The target is the tail assembly chaperone from Sphingomonas: MLLSRDAILAAPIPTSDVEVPEWGGTVRIRALSARARVDLLDAIYANDAAHTAWKEDQALPEVEREGLPRVDLYEQAILTVIFGIVDENGDQMFSVADYDAFAELDYQTIVSLWQAMQEHARRDPESLKKNSAPARKGASSSGSLSRSAKR

The starting binder is a nanobody, numbered sequentially along its chain: EVQVVESGGGLVQPGGSLRLSCAASGFSLSDPAIAVGWYRQAPGNQHERVAIITYSGKSYYPDSVKGRFTISRDNAKNTGYLQMNSLKSEDTAVYYCATIIVSELFEFTDYWGQGTQVTVSS

Co-folded model of the target and the binder:
Amino acid sequence: MLLSRDAILAAPIPTSDVEVPEWGGTVRIRALSARARVDLLDAIYANDAAHTAWKEDQALPEVEREGLPRVDLYEQAILTVIFGIVDENGDQMFSVADYDAFAELDYQTIVSLWQAMQEHARRDPESLKKNSAPARKGASSSGSLSRSAKR
Amino acid sequence: EVQVVESGGGLVQPGGSLRLSCAASGFSLSDPAIAVGWYRQAPGNQHERVAIITYSGKSYYPDSVKGRFTISRDNAKNTGYLQMNSLKSEDTAVYYCATIIVSELFEFTDYWGQGTQVTVSS
Repeated sequence: MLLSRDAILAAPIPTSDVEVPEWGGTVRIRALSARARVDLLDAIYANDAAHTAWKEDQALPEVEREGLPRVDLYEQAILTVIFGIVDENGDQMFSVADYDAFAELDYQTIVSLWQAMQEHARRDPESLKKNSAPARKGASSSGSLSRSAKR
Repeated sequence: EVQVVESGGGLVQPGGSLRLSCAASGFSLSDPAIAVGWYRQAPGNQHERVAIITYSGKSYYPDSVKGRFTISRDNAKNTGYLQMNSLKSEDTAVYYCATIIVSELFEFTDYWGQGTQVTVSS
């Protein structure tokens, strides 16, 4: 059935609920929307730019330095979890401002959430392909999740 | 297949200007997951990022080139640009275009060109 314009624009982003026993509850995660992917990319490069500026300041002779504050690079799993957690309405619960707080949490828990997000995002990619163009030859080639790196 | 090709390098006097181009093929710069960056390497040094522009249009420069270099992109032509003004001898390097892509699985992939030589000399 072909979806209408309004139905497409109103389509919710799929979510999953993940139990986190060590936190005593459940976290709702989502696939990244197109806007959230851009915001994540912007956060990574803003952080990288600040880190680069600090490194360049440190490379100057001491008397020439501006004294820029130290900026460490974001850990990808932590940043991804921040962008992927949503509230009961599906709205993003955290932002880059929460990074330092997340960096103090149990790392195994963060990695488990990150893995759950990757599993959620990986959802069955071949459902679109079975119809007219089976591109298969033997297993593996890795391929479907390499997803044809769609643009 | 997937590639970027730099052009526009050359010899210029101090204070001069050059405009570098980065032609992308095999993928589209209209994809929101793609950032365009320019890097340079002088002999004996590591690669230095001199500009990056994200899909949202945010651009970043190190202090060494800030105010002198401007990155831009023309997605309709699938091309990135680096405008370099007020060039100094220390800007002499091979300049590389790189496109940076983040995948649906949160993986980063870079595509680099072969580089174009910029020489600033009197």

All structures described here, and all gains, losses and neutral effects, are computed rather than measured.

## Round 1: I52W

The binder replacement I52W, in CDR2, is computed to be unfavorable. I52 rests against Y45 on a target helix, and the variant cannot be placed reliably on the target. The indole may be too bulky for a space that suits isoleucine. The starting sequence remains the best design so far.

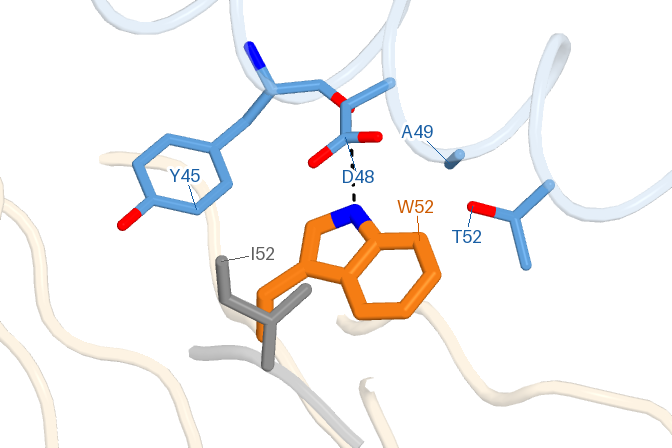
I52W near target Y45, D48, A49 and T52, with the old side chain in gray, the new one in orange and target residues in blue. Only one of the repeated predictions is pictured each time, with dashes for its possible hydrogen bonds; a bond that most other predictions lack is treated as absent in the text.

## Round 2: T54Y

T54Y, also in CDR2, is computed to be strongly unfavorable and is dropped. The small threonine hydrogen-bonds to target D42 while touching target Y45. No dependable binding geometry emerges with tyrosine, whose hydroxyl probably lies too far from the backbone to do the same job.

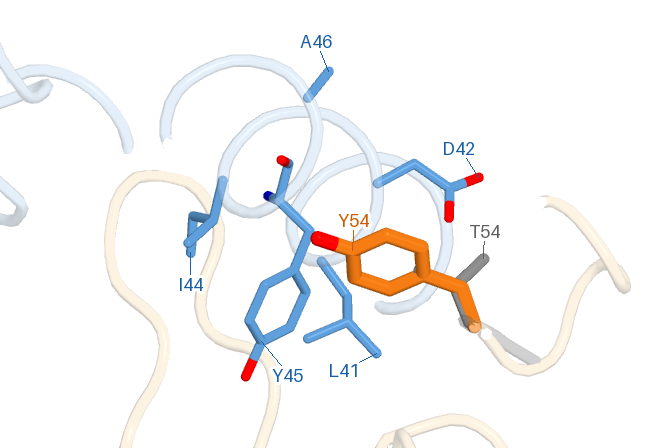
T54Y laid onto the earlier design's pose, near target L41, D42 and Y45.

## Round 3: Y60M and L105Q

Together, Y60M in CDR2 and L105Q in CDR3 are computed to be strongly unfavorable, and neither is kept. Y60 covers target Y45, A46 and A49, while L105 leans on target R122. The variant's placement is uncertain. Removing an aromatic ring from the helix surface is a plausible cost, but the two effects cannot be separated.

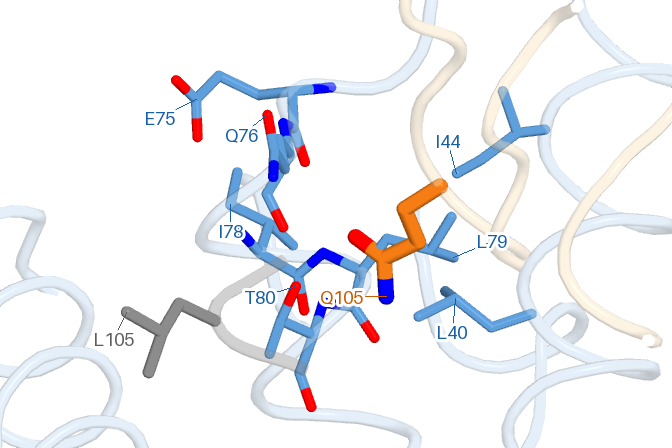
L105Q laid onto the earlier design's pose, with target L40, I44, Q76 and T80.

## Round 4: F108W

Enlarging a CDR3 ring through F108W is computed to be unfavorable, so phenylalanine stays. F108 fits against target I44 and Q76. Tryptophan gives no trustworthy model of the complex, which suggests that ring size or shape matters here as well as aromatic character.

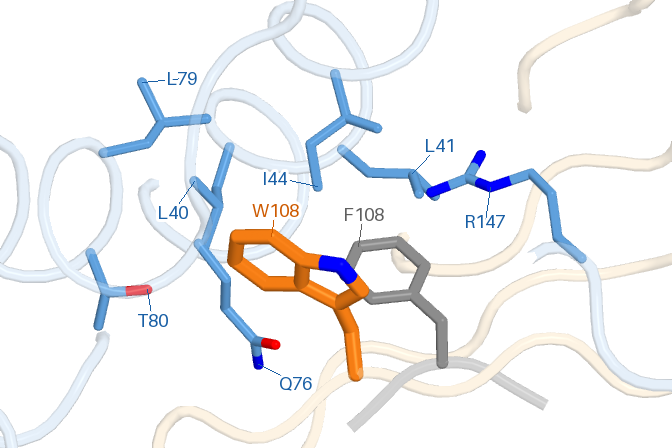
F108W among target L40, I44, Q76 and L79.

## Round 5: I100R

I100R in CDR3 is computed to be favorable and gives the best design so far. Isoleucine touches target Y45, whereas arginine lies against target L41. The binder shifts, bringing its framework D63 against target E56 and relieving the close approach of its E48 to that same acid. Arginine can pack with its hydrocarbon stem while leaving its charged tip exposed, and the gain may reflect this fit, the eased repulsion, or both.

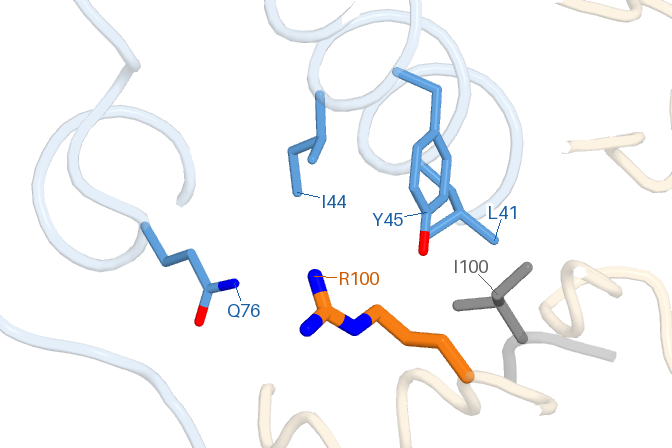
I100R with target L41, I44, Y45 and Q76.

## Round 6: A35R

In CDR1, A35R is computed to be strongly unfavorable and is discarded. The alanine methyl sits directly against target Y45, and the arginine variant finds no convincing position on the target. Where so short a side chain already reaches its partner, there is probably little room for a long, charged one.

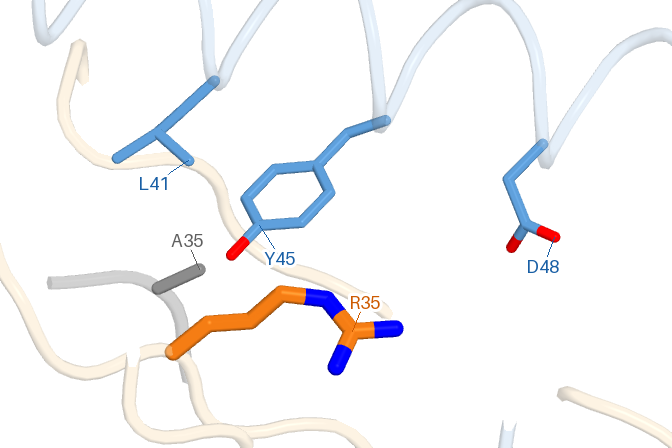
A35R beside target L41, Y45 and D48.

## Round 7: I101Y

The CDR3 replacement I101Y is computed to be favorable and is carried forward with R100. Isoleucine has no consistent partner, but tyrosine hydrogen-bonds to target R37 and lies against target R136. A polar aromatic side chain plausibly suits these arginines better than a purely aliphatic one.

The binder also moves. Its T54 trades packing against target Y45 for L41 and D42, and its Y55 meets target V38. Binder K58 loses its salt bridge to target D42, and binder D63 its backbone hydrogen bond to target E56.

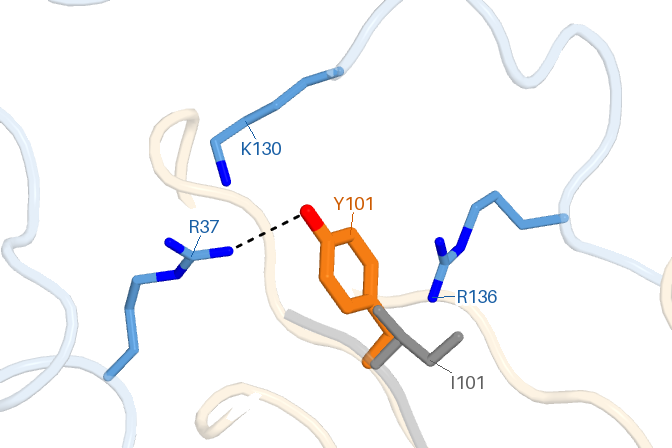
I101Y with target R37, K130 and R136, the old binder laid onto the new pose.

## Round 8: S103W

S103W in CDR3 is computed to be unfavorable, and serine is retained. Serine only grazes target L32 and R37, while tryptophan reaches target A133 in a shifted complex. Binder R100 gains contact with target Y45, but binder A33, T54 and Y55 lose their packing against target R37, L41 and V38, respectively. Accommodating the large ring appears to loosen the fit along the helix.

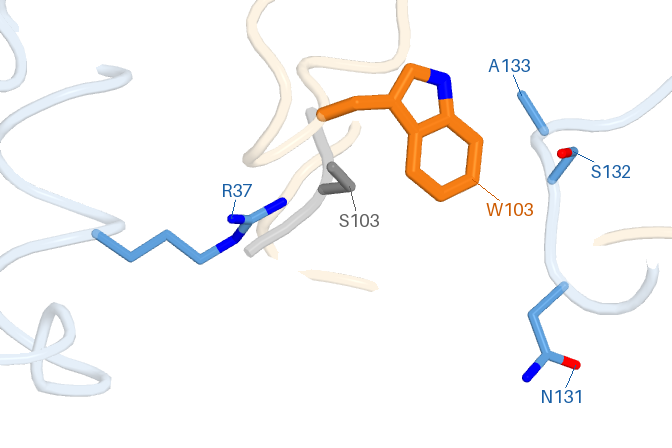
S103W near target R37, N131, S132 and A133.

## Round 9: K58R

Exchanging one basic CDR2 residue for another, K58R, is computed to be neutral. Lysine rests against target D42, which arginine hardly reaches, and the backbone of binder D63 regains its hydrogen bond to target E56. These small changes may offset each other. The best design so far keeps K58.

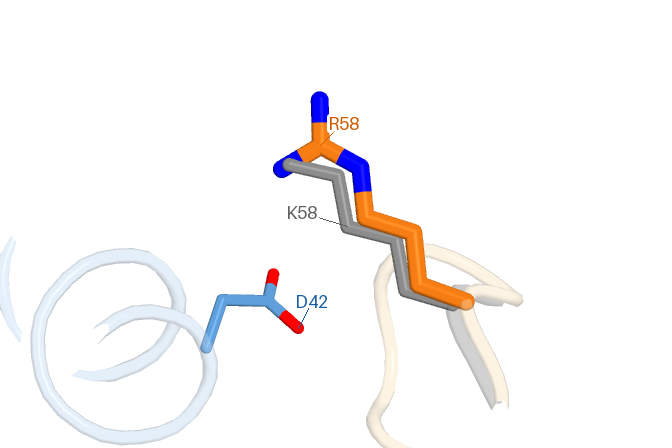
K58R beside target D42.

## Round 10: Y101E

Y101E in CDR3 is computed to make little difference, so tyrosine stays. Glutamate forms a salt bridge with target R37 in place of the hydrogen bond and gives up the packing against target R136. Binder T54 moves from target L41 to Y45, and binder D63 again engages target E56. Since tyrosine and glutamate fare alike, a polar partner for this basic patch seems more important than a ring.

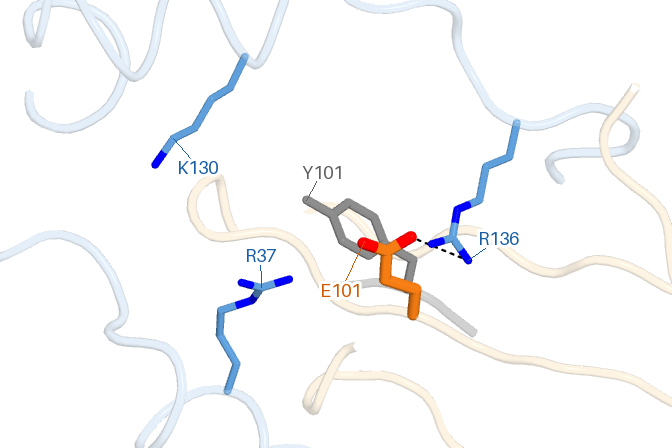
Y101E with target R37, K130 and R136.

## Round 11: L105D

L105D, in CDR3, is computed to be favorable and joins the best design so far. Leucine lies against target Q118, A121 and R122, with a backbone hydrogen bond to Q118. Aspartate instead makes a salt bridge to R122 and a hydrogen bond to target N131.

As the binder resettles, its E104 pairs backbone to backbone with target L32, and its F106 and E107 engage target Q118, although Y101 loses its hydrogen bond to target R37. Both charge pairing and the new seating of the loop may contribute.

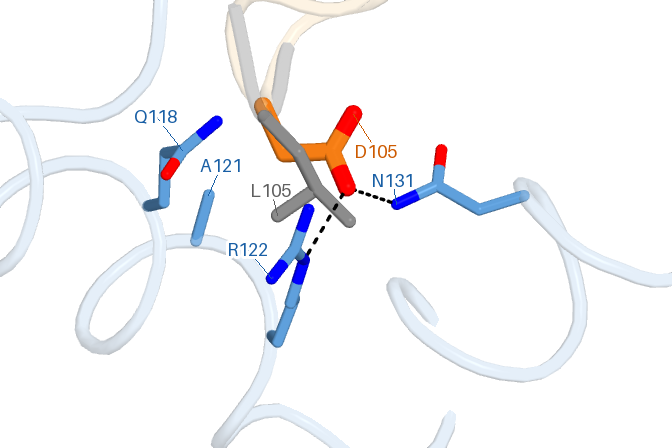
L105D with target Q118, A121, R122 and N131.

## Round 12: T54R

Back in CDR2, T54R is computed to be strongly unfavorable and is set aside. Threonine now nestles against target L41 and D42 and hydrogen-bonds to the latter. Arginine could in principle pair with that acid, yet the variant has no reliable placement. Taken with T54Y, this points to a tight site that excludes large side chains.

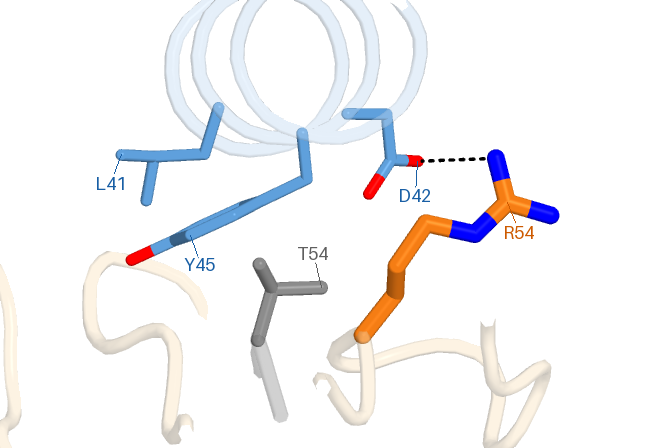
T54R near target L41, D42 and Y45.

## Round 13: E107H

The effect of E107H in CDR3 is computed to be neutral, and glutamate remains. E107 hydrogen-bonds to target Q118, whereas histidine finds no lasting partner. The binder shifts, and its F106 parts from target W114. Neither lost interaction appears decisive in this design.

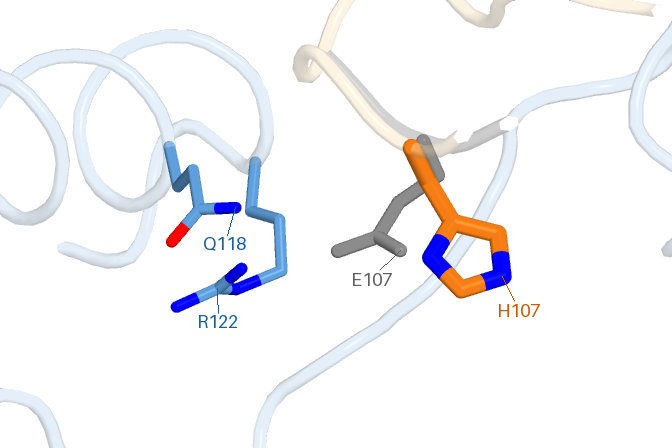
E107H beside target Q118 and R122.

## Round 14: G26Q

G26Q in CDR1 is computed to be neither favorable nor unfavorable and is not adopted. Neither residue holds a steady contact with the target, as expected of a peripheral position. The hydrogen bond from binder E107 to target Q118 disappears, again without evident cost.

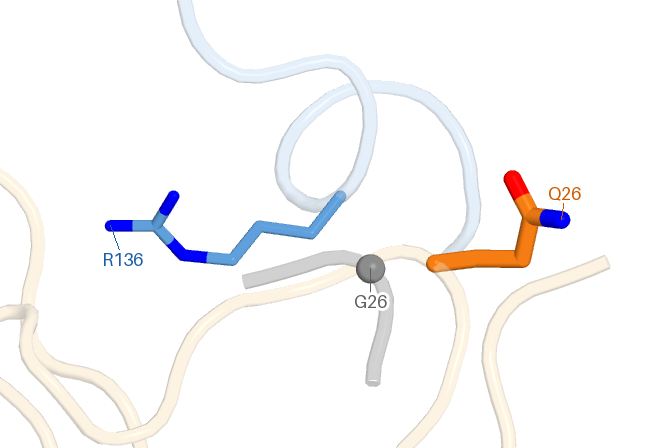
G26Q with target R136.

## Round 15: S103G and F106G

The paired CDR3 replacements S103G and F106G are computed to be strongly favorable, and both are kept. Position 103 only brushes the target around L32 and R37, before and after. F106 packs broadly against target L32, T80, G84, W114, M117 and Q118, while G106 offers a backbone hydrogen bond to target Q76. In the shifted complex, binder A35 meets target L41, binder E104 meets target A31, and binder Y101 recovers its hydrogen bond to target R37. Binder Y60 leaves target A49.

The contacts alone do not explain so large a gain after so much packing is lost. Glycine may let the loop take a better-fitting shape, but neither replacement can be credited separately.

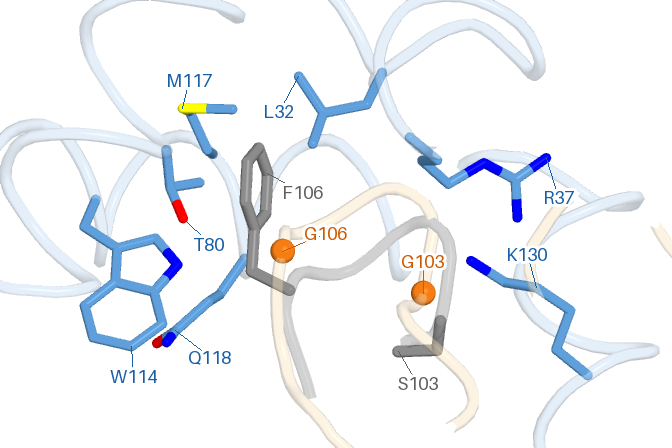
S103G and F106G with target L32, R37, T80, W114, Q118 and K130.

## What the target favors

The best design overall carries I100R, I101Y, S103G, L105D and F106G, and is computed to be far more favorable than the start, with a confidently modelled interface: EVQVVESGGGLVQPGGSLRLSCAASGFSLSDPAIAVGWYRQAPGNQHERVAIITYSGKSYYPDSVKGRFTISRDNAKNTGYLQMNSLKSEDTAVYYCATRYVGEDGEFTDYWGQGTQVTVSS

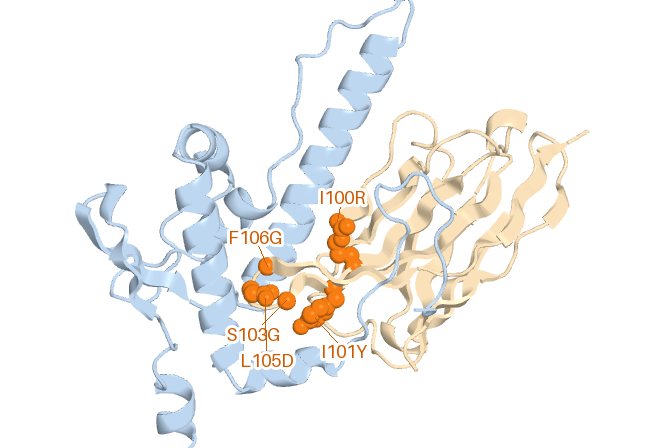
The whole final complex, with the target in pale blue, the binder in pale orange and side chains that differ from the start as orange spheres.

The predictions favor a binder that closely covers the target helix from R37 to D48. Compact nonpolar side chains at binder positions 35 and 52, together with Y60, R100 and V102, cover target L41 and Y45. Small hydroxyl-bearing residues at 54 and 56 hydrogen-bond to target D42, framework R49 pairs with target D48, and tyrosine or glutamate at 101 suits target R37.

Further along CDR3, the models favor glycines at 103 and 106 as a pair, aspartate over leucine at 105, and phenylalanine at 108 against target L40 and Q76. Much of this recognition runs through the backbone: binder residues 104, 105 and 106 hydrogen-bond to target L32, W114 and Q76, respectively, and the earlier D105 salt bridge is absent from the final model.

The predictions disfavor added bulk at binder positions 52, 103 and 108, and especially at 35 and 54, as well as the combination of Y60M and L105Q. They are indifferent to the replacements tried at 26, 58 and 107.